Our target is a plasmid stabilization protein from the Patescibacteria group.

Its sequence: MYRPTYTRRFEKEIKKFPKKEQVGILEKIESILENPRKFSIKLETTQPTVYRLRAGEYRIFFGLDDREKIMKIAKVERRTTQTYR

Our starting antibody Fv, numbered sequentially along each chain: VH: DVQLQESGPSLVKPSQTLSLTCSVTGDGIKFLWPSWIRKFPGNRLEYMGYVSPTGKTYYNPSLKSRISITRDTSKNQYYLDLNSVTTEDTATYYCANELLPYWGQGTLVTVSA VL: DIVLTQSPATLSVTPGNSVSLSCRASQSVESLLHWYQQKSHESPRLLIKAASTRVSGIPSRFSGSGSGTDFTLSINSVETEDFGMYFCQQSYSRLLTFGGGTKLEIK

Structure prediction before any mutation:
């Protein structure tokens, strides 16, 4: 099981959302700790590798350290209706 | 930069419930995964379980019928309840952060008639 | 449960000499094996995480090696402050387990 860590950026960003939605974001993160890659999309092949997880109207961005089994949660943002990533 | 401190009784009678409190201070405590570990006489360490930031629990199967880990997030406090104790539950009890190597100072609990 | 077997149970050493402590797992834990030091009346202190990564602030005389089932903690030029108990711990399973410990004592 990966162990989640949270950046200060993520901690600040999540507080902007309604508390019910904060719980939903955290529950989604907790639900994938056994296999984070299975439930996420790999975004960049430059360093470090970034993964994206959808939680309802939110996108969660994270990195993985496979040797220490750490899921580093970097940021969270609300989805827009039009995203041209 | 998390600090953990155990508190509770040092003496509990057999068949009673052992109840301990972990008080947490510092930055980032909202995302902590508090856990309980105990050290028996003779230096054996046993992992007891954790509670997640969303309140999900995991318990050591050997304790599952007797253990409860709960929280009060408004007080930044986490609780261990161990039911039906015997003298074999005499140990030093630690609260710790499973995700980071922070351990409290530990509290010795003796189970004795 | 993943059983961790530490050897020897007690290791007597003269300060300045080097020692190695063994931890053997009942099944592969990959690199998810950690080493703690516990001195009398203190809480455990994490020395080495993930088999070989020294934690910030730990003296360079401490090093770890191994993967899978066989792990070693090495202490080069033991100092008097190093005497105490040493435990290995695995985090491969959600049920964390600890070794029985090695007591490092003055010869």
């Amino acid at each position: 099981m990966y162990r989640p860590t949270y950046t200060r950026r993520f901690e600040k960003e999540i507080k902007k959302f309604p508390k019910k939605e904060q719980v939903g974001i955290l529950e989604k993160i907790e639900s994938i700790l056994e296999n984070p890659r299975k439930f996420s999309i790999k975004l960049e092949t430059t360093q470090p590798t970034v993964y994206r997880l959808r939680a309802g109207e939110y996108r969660i961005f994270f990195g993985l350290d496979d040797r220490e089994k750490i899921m580093k949660i970097a940021k969270v943002e609300r989805r827009t209706t039009q995203t041209y990533r | 930069d998390v600090q953990l401190q155990e508190s509770g009784p040092s003496l509990v009678k057999p068949s009673q419930t052992l109840s301990l409190t972990c008080s947490v201070t510092g930055d980032g405590i909202k995302f902590l995964w508090p856990s309980w570990i105990r050290k028996f006489p003779g230096n054996r360490l046993e992992y007891m379980g954790y509670v997640s930031p969303t309140g999900k629990t995991y318990y050591n199967p050997s304790l599952k019928s007797r253990i409860s880990i709960t929280r009060d997030t408004s007080k930044n406090q986490y609780y261990l309840d161990l039911n039906s104790v015997t003298t074999e539950d005499t140990a030093t009890y630690y609260c710790a952060n499973e995700l980071l190597p922070y351990w409290g100072q530990g509290t010795l609990v003796t189970v004795s008639a | 449960d993943i059983v961790l077997t530490q050897s020897p149970a007690t290791l007597s050493v003269t300060p300045g000499n080097s020692v190695s402590l063994s931890c053997r797992a009942s099944q592969s834990v990959e690199s998810l094996l950690h080493w703690y030091q516990q001195k009398s009346h203190e809480s455990p202190r994490l020395l080495i995480k993930a088999a070989s990564t020294r934690v910030s602030g730990i003296p360079s005389r401490f090093s770890g090696s191994g993967s899978g089932t066989d792990f070693t903690l090495s202490i080069n030029s033991v100092e008097t402050e190093d005497f105490g108990m040493y435990f290995c711990q695995q985090s491969y399973s959600r049920l964390l387990t600890f070794g029985g410990g090695t007591k490092l004592e003055i010869k």

Every structure and outcome here is predicted, and none is measured.

## Mutant 1: VH E98I

We begin with VH E98I, and predicted affinity stays about level. This CDR-H3 glutamate forms a salt bridge with R3 on a target strand, whereas isoleucine only grazes that arginine. Apparently the charge pair is worth little overall, perhaps because forming it means shedding water. The starting design remains the running best.

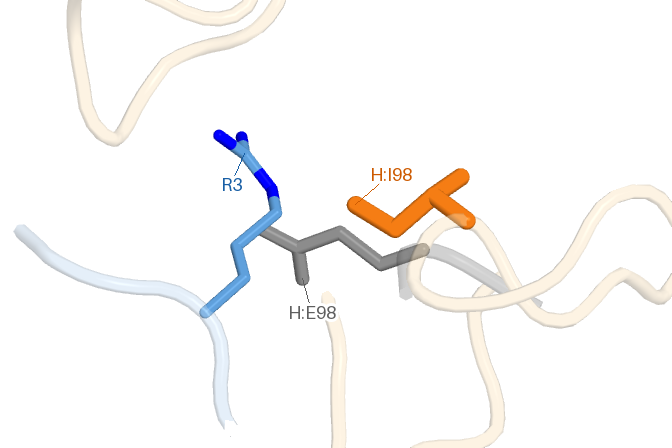
VH E98I beside target R3, with the old side chain gray, the new one orange and the target blue. Each close-up shows one of several predicted models, with close polar atoms joined by dashes; the description keeps to bonds found in a majority of the models.

## Mutant 2: VH F31M

With VH F31M, predicted affinity decreases. The CDR-H1 phenylalanine nestles among target Y6, F10, E11, I14 and L26, a largely hydrophobic patch. Methionine loses I14 while keeping the rest, which suggests that a flexible chain fills this space less well than a flat ring.

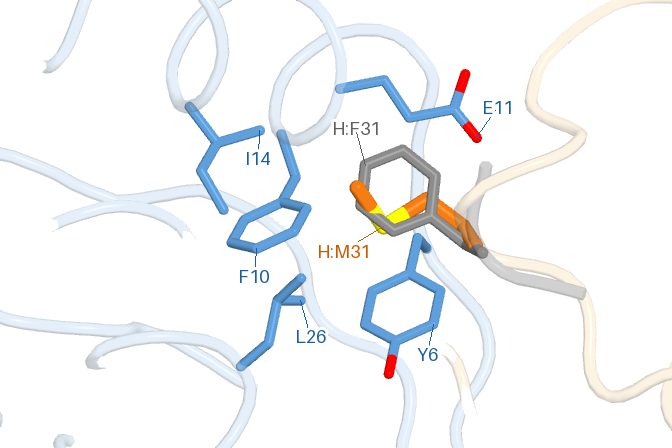
VH F31M among target Y6, F10, E11, I14 and L26.

## Mutant 3: VL S31F and K49L

Now we pair VL S31F with VL K49L, and the modelled interface deteriorates. In CDR-L1, serine's hydrogen bond to the backbone of target R67 gives way to phenylalanine packing. In the framework, leucine cannot replace lysine's salt bridge to target E68. Hydrogen bonds also rearrange elsewhere. This charged target loop may prefer the polar partners, but we cannot tell which mutation costs more.

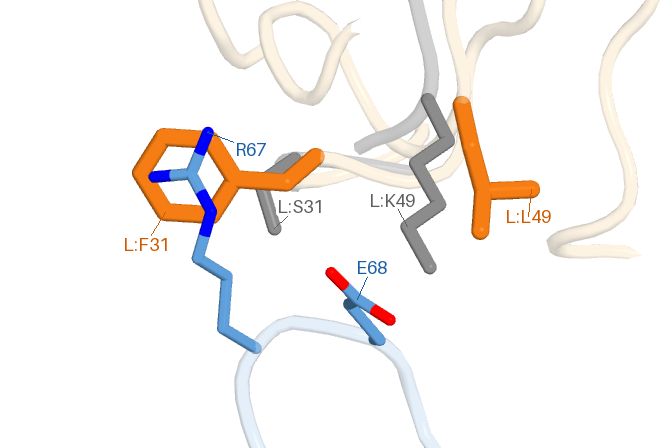
VL S31F and K49L beside target R67 and E68.

## Mutant 4: VH T54V and VL T53W

Predicted affinity decreases when VH T54V joins VL T53W. In CDR-H2, valine preserves threonine's packing and its backbone hydrogen bond to target E30, but has no hydroxyl for the side-chain bond. In CDR-L2, tryptophan leans on target E68 and surrenders a hydrogen bond to R67, although VL S52 gains one. Either the missing hydroxyl or the added bulk could be responsible.

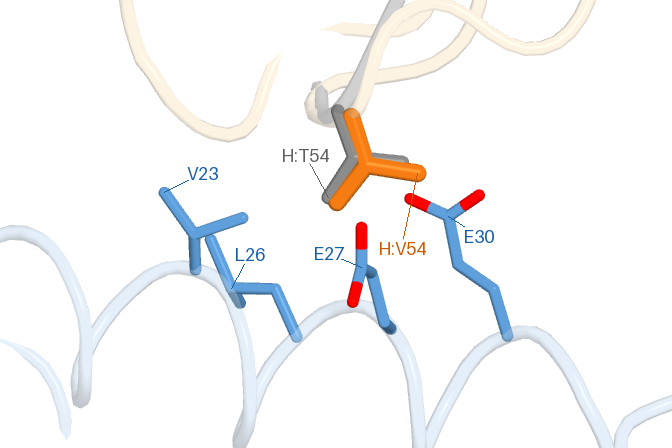
VH T54V with target V23, L26, E27 and E30.

## Mutant 5: VH W33K and VL L32E

Next come VH W33K and VL L32E, and the modelled interface deteriorates sharply. Beforehand, the CDR-H1 tryptophan rests against target P4, E30 and L33, and the CDR-L1 leucine against target E68 and K69. The mutant cannot be placed reliably, so we have no new contacts to read. Replacing hydrophobic packing with charges is a plausible cause.

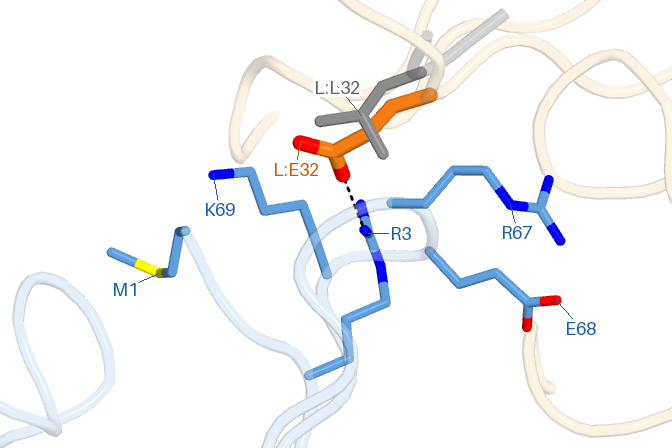
VL L32E with target M1, R3, R67, E68 and K69.

## Mutant 6: VL L32K and Y92F

Combining VL L32K with VL Y92F brings a large decrease in predicted affinity. Again, the binding geometry is uncertain. The CDR-L3 tyrosine has no consistent target partner to lose, so suspicion falls on removing the leucine from target E68 and K69. Both charges at VL 32 accompany steep losses, though neither is tested alone.

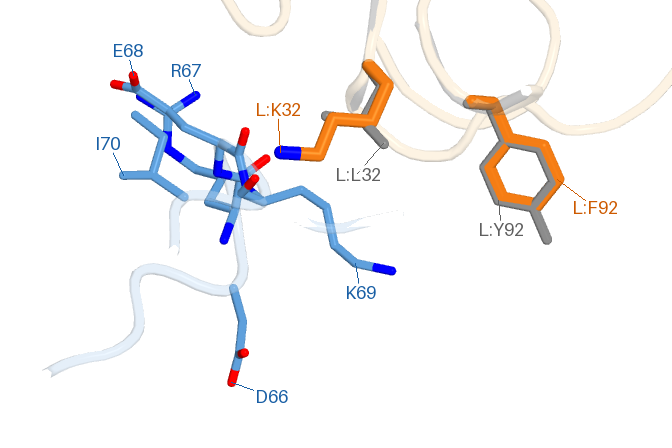
VL L32K and Y92F, laid onto the earlier design's pose, with target D66 through I70.

## Mutant 7: VH L99F and VL R94F

For VH L99F with VL R94F, the modelled interface deteriorates. The CDR-H3 phenylalanine meets target R3 and P4, just as leucine does. The CDR-L3 phenylalanine keeps arginine's contact with target M1 and adds E34, while VL S52 gains a hydrogen bond to target R67. These contacts do not explain the loss.

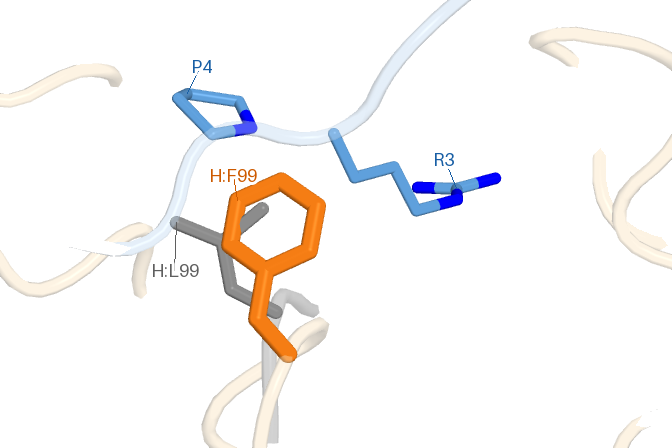
VH L99F beside target R3 and P4.

## Mutant 8: VH G28S

Still working from the starting design, we make VH G28S, and predicted affinity increases. Glycine brushes target E11, while serine has no lasting target contact. So look at its CDR-H1 neighbours: VH K30 gains a hydrogen bond to target Q22, and VH F31 reaches target K15, although VH D27 approaches the like-charged target E11. Serine is less flexible than glycine and may help shape the loop. This becomes the running best.

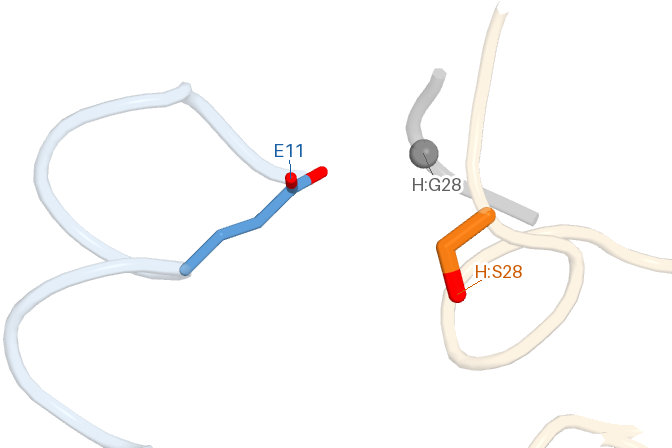
VH G28S with target E11.

## Mutant 9: VH F31W and VL S52G

Add VH F31W and VL S52G, and predicted affinity decreases. Tryptophan retains target E11, I14 and L26 but loses Y6, F10 and K15. Meanwhile, glycine in CDR-L2 gives up serine's hydrogen bond to target R67. Both may matter, but recalling the methionine mutant, we can infer that phenylalanine suits this patch particularly well.

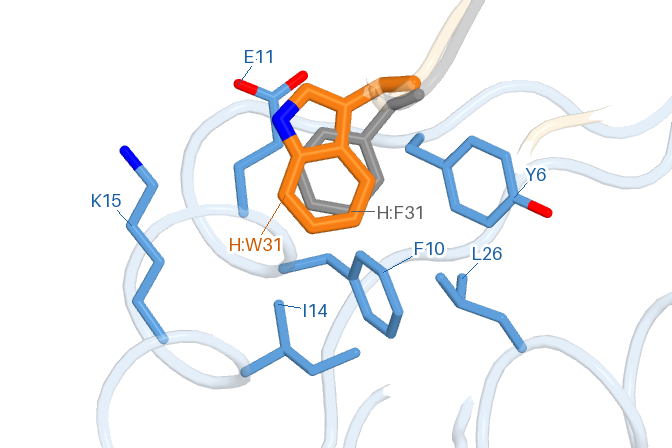
VH F31W among target Y6, F10, E11, I14, K15 and L26.

## Mutant 10: VH K30V

VH K30V leaves predicted affinity essentially unchanged. Lysine's hydrogen bond to target Q22 disappears, and valine only skims target L26. Elsewhere, VH F31 and L99 lose some packing, while VH W33 bonds to target Y6 and VH P53 meets target L26. The gains may offset the losses, and we keep lysine.

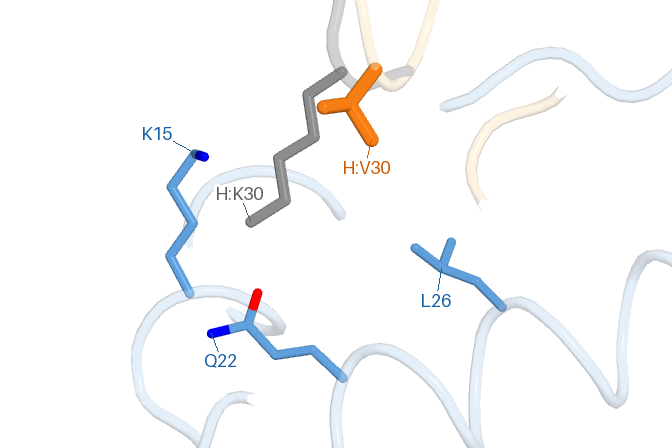
VH K30V with target K15, Q22 and L26.

## Mutant 11: VL Y92M

With VL Y92M, predicted affinity holds steady. Tyrosine lightly touches target M1, and methionine is just as tentative with target K69. This position seems peripheral, and the running best stands.

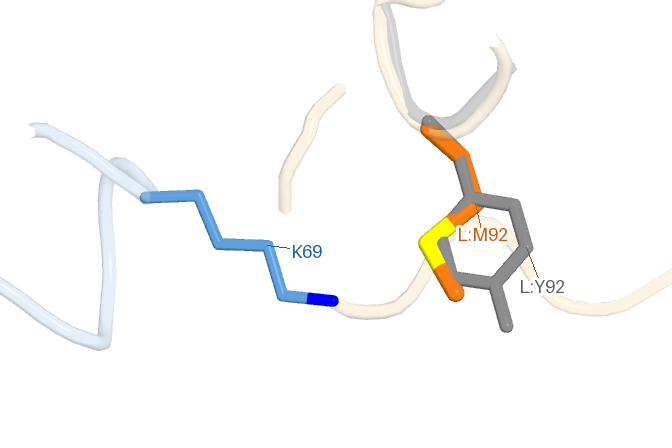
VL Y92M with target K69.

## Mutant 12: VL S93A

Next door, VL S93A makes no appreciable difference to predicted affinity. Serine and alanine both make only glancing contact with target R3, so the hydroxyl probably contributes little. We leave this mutation behind.

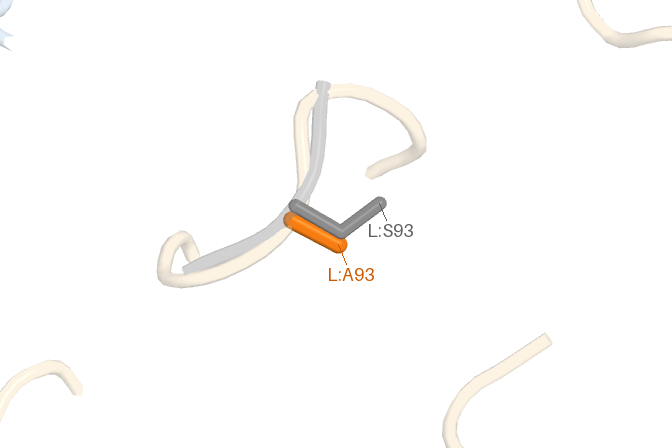
VL S93A, with no target residue near enough to draw.

## Mutant 13: VH Y58F and E98I

We now combine VH Y58F with VH E98I, and the modelled interface improves. Neither ring at VH 58, in CDR-H2, engages the target consistently. Isoleucine exchanges the salt bridge for packing against target R3, whose side chain offers a hydrocarbon stretch as well as a charge. VH W33 gains a hydrogen bond to target Y6, while VH L99 loses target P4.

Remember that VH E98I alone is neutral in the starting design. The benefit could therefore come from VH Y58F, from the pairing, or from the changed background. Both mutations enter the running best.

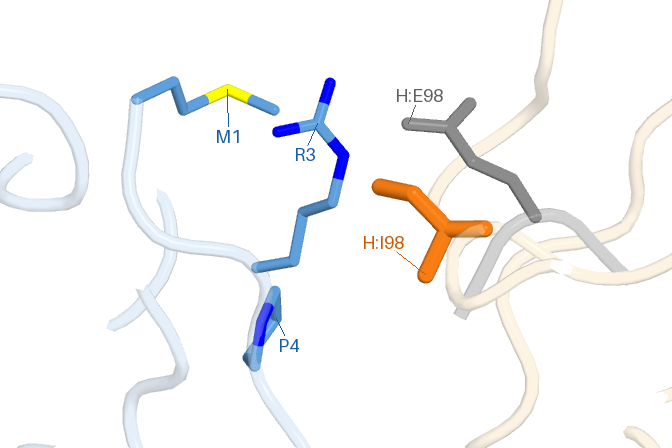
VH E98I with target M1, R3 and P4.

## Mutant 14: VH P53A and T54S

Predicted affinity increases with VH P53A and VH T54S together. Alanine keeps proline's contact with target Y6, adds L26, and makes a backbone hydrogen bond to E30. That makes chemical sense, because alanine has the backbone NH that proline lacks. Serine gives up threonine's packing against target E30 but preserves the hydrogen bonding.

Elsewhere, VH K56 settles against target E27 and VL E30 forms a salt bridge with target K69, while VH F31 loses target K15 and L26. Fuller hydrogen bonding around target E30 may explain the gain, though neither mutation is isolated. We carry both forward.

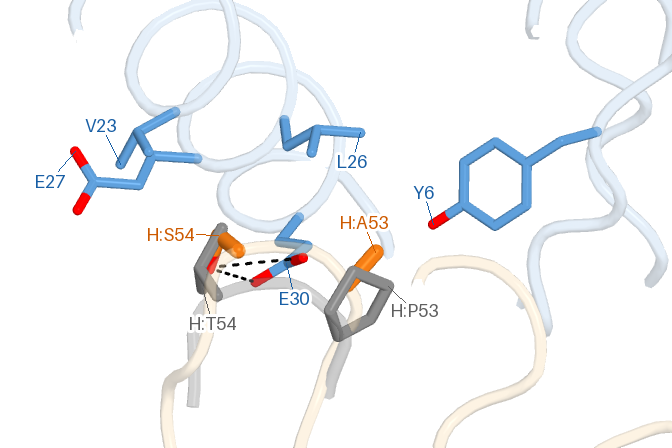
VH P53A and T54S with target Y6, V23, L26, E27 and E30.

## Mutant 15: VH I98T and VL S52L

VH I98T plus VL S52L gives much the same predicted affinity. By now isoleucine scarcely reaches target R3, and the same goes for threonine. Leucine replaces serine's hydrogen bond to target R67 with packing, apparently a fair exchange. Neither mutation is kept.

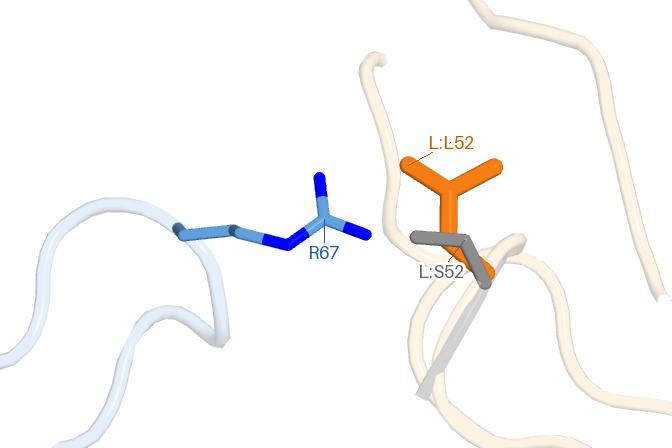
VL S52L beside target R67.

## Mutant 16: VH K56G and VL T53V

With VH K56G and VL T53V, predicted affinity hardly moves. Glycine loses lysine's contact with target E27, and valine lies against target R67 where threonine makes a hydrogen bond. VL A50 also loses its backbone bond to target R67, and VL R94 its contact with target M1. These interactions seem dispensable or compensated, and the running best is unchanged.

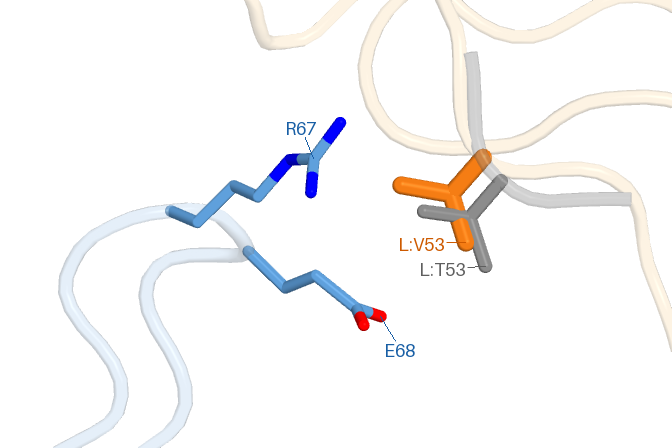
VL T53V beside target R67 and E68.

## What this target asks of a binder

Our overall best is mutant 14, carrying VH G28S, P53A, T54S, Y58F and E98I with the original VL. Its modelled interface is confidently placed and greatly improved over the start.

Here is its sequence: VH: DVQLQESGPSLVKPSQTLSLTCSVTGDSIKFLWPSWIRKFPGNRLEYMGYVSASGKTFYNPSLKSRISITRDTSKNQYYLDLNSVTTEDTATYYCANILLPYWGQGTLVTVSA VL: DIVLTQSPATLSVTPGNSVSLSCRASQSVESLLHWYQQKSHESPRLLIKAASTRVSGIPSRFSGSGSGTDFTLSINSVETEDFGMYFCQQSYSRLLTFGGGTKLEIK

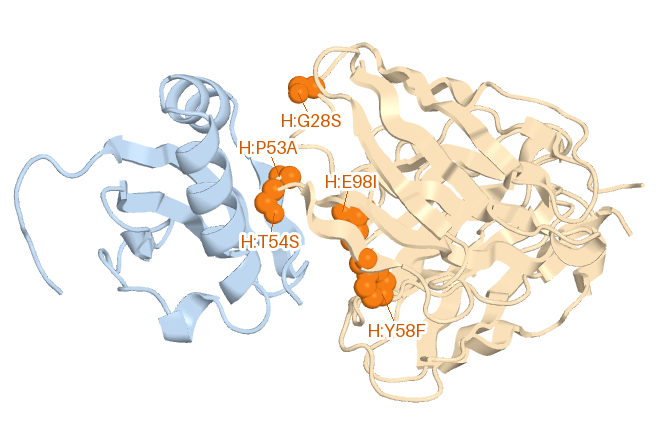
The whole final complex, with the target pale blue, the binder pale orange and side chains that differ from the start as orange spheres.

So what do the predictions favor? First, well-fitted aromatic rings: phenylalanine at VH 31 against target Y6, E11 and I14, and probably tryptophan at VH 33 against target P4, E30 and L33. Second, hydrogen-bond donors around target E30, supplied by serines at VH 52 and 54 and the backbone at VH 53 and 54. Third, along the target loop from R67 to K69, they favor keeping hydrophobic VL L32 and positively charged VL K49, although that evidence comes from paired mutations.

They also favor serine at VH 28, which seems to act indirectly, and VH F58 together with I98. A salt bridge to target R3 appears optional, and VH 30 and 56 and VL 92 and 93 tolerate the replacements tried.

As for what to avoid, the predictions argue most directly against methionine at VH 31. From paired mutations, they caution strongly against charges at VH 33 and VL 32, and also against losing the hydroxyl at VH 54 or introducing bulkier aromatic side chains at VH 31 and 99 or VL 31, 53 and 94.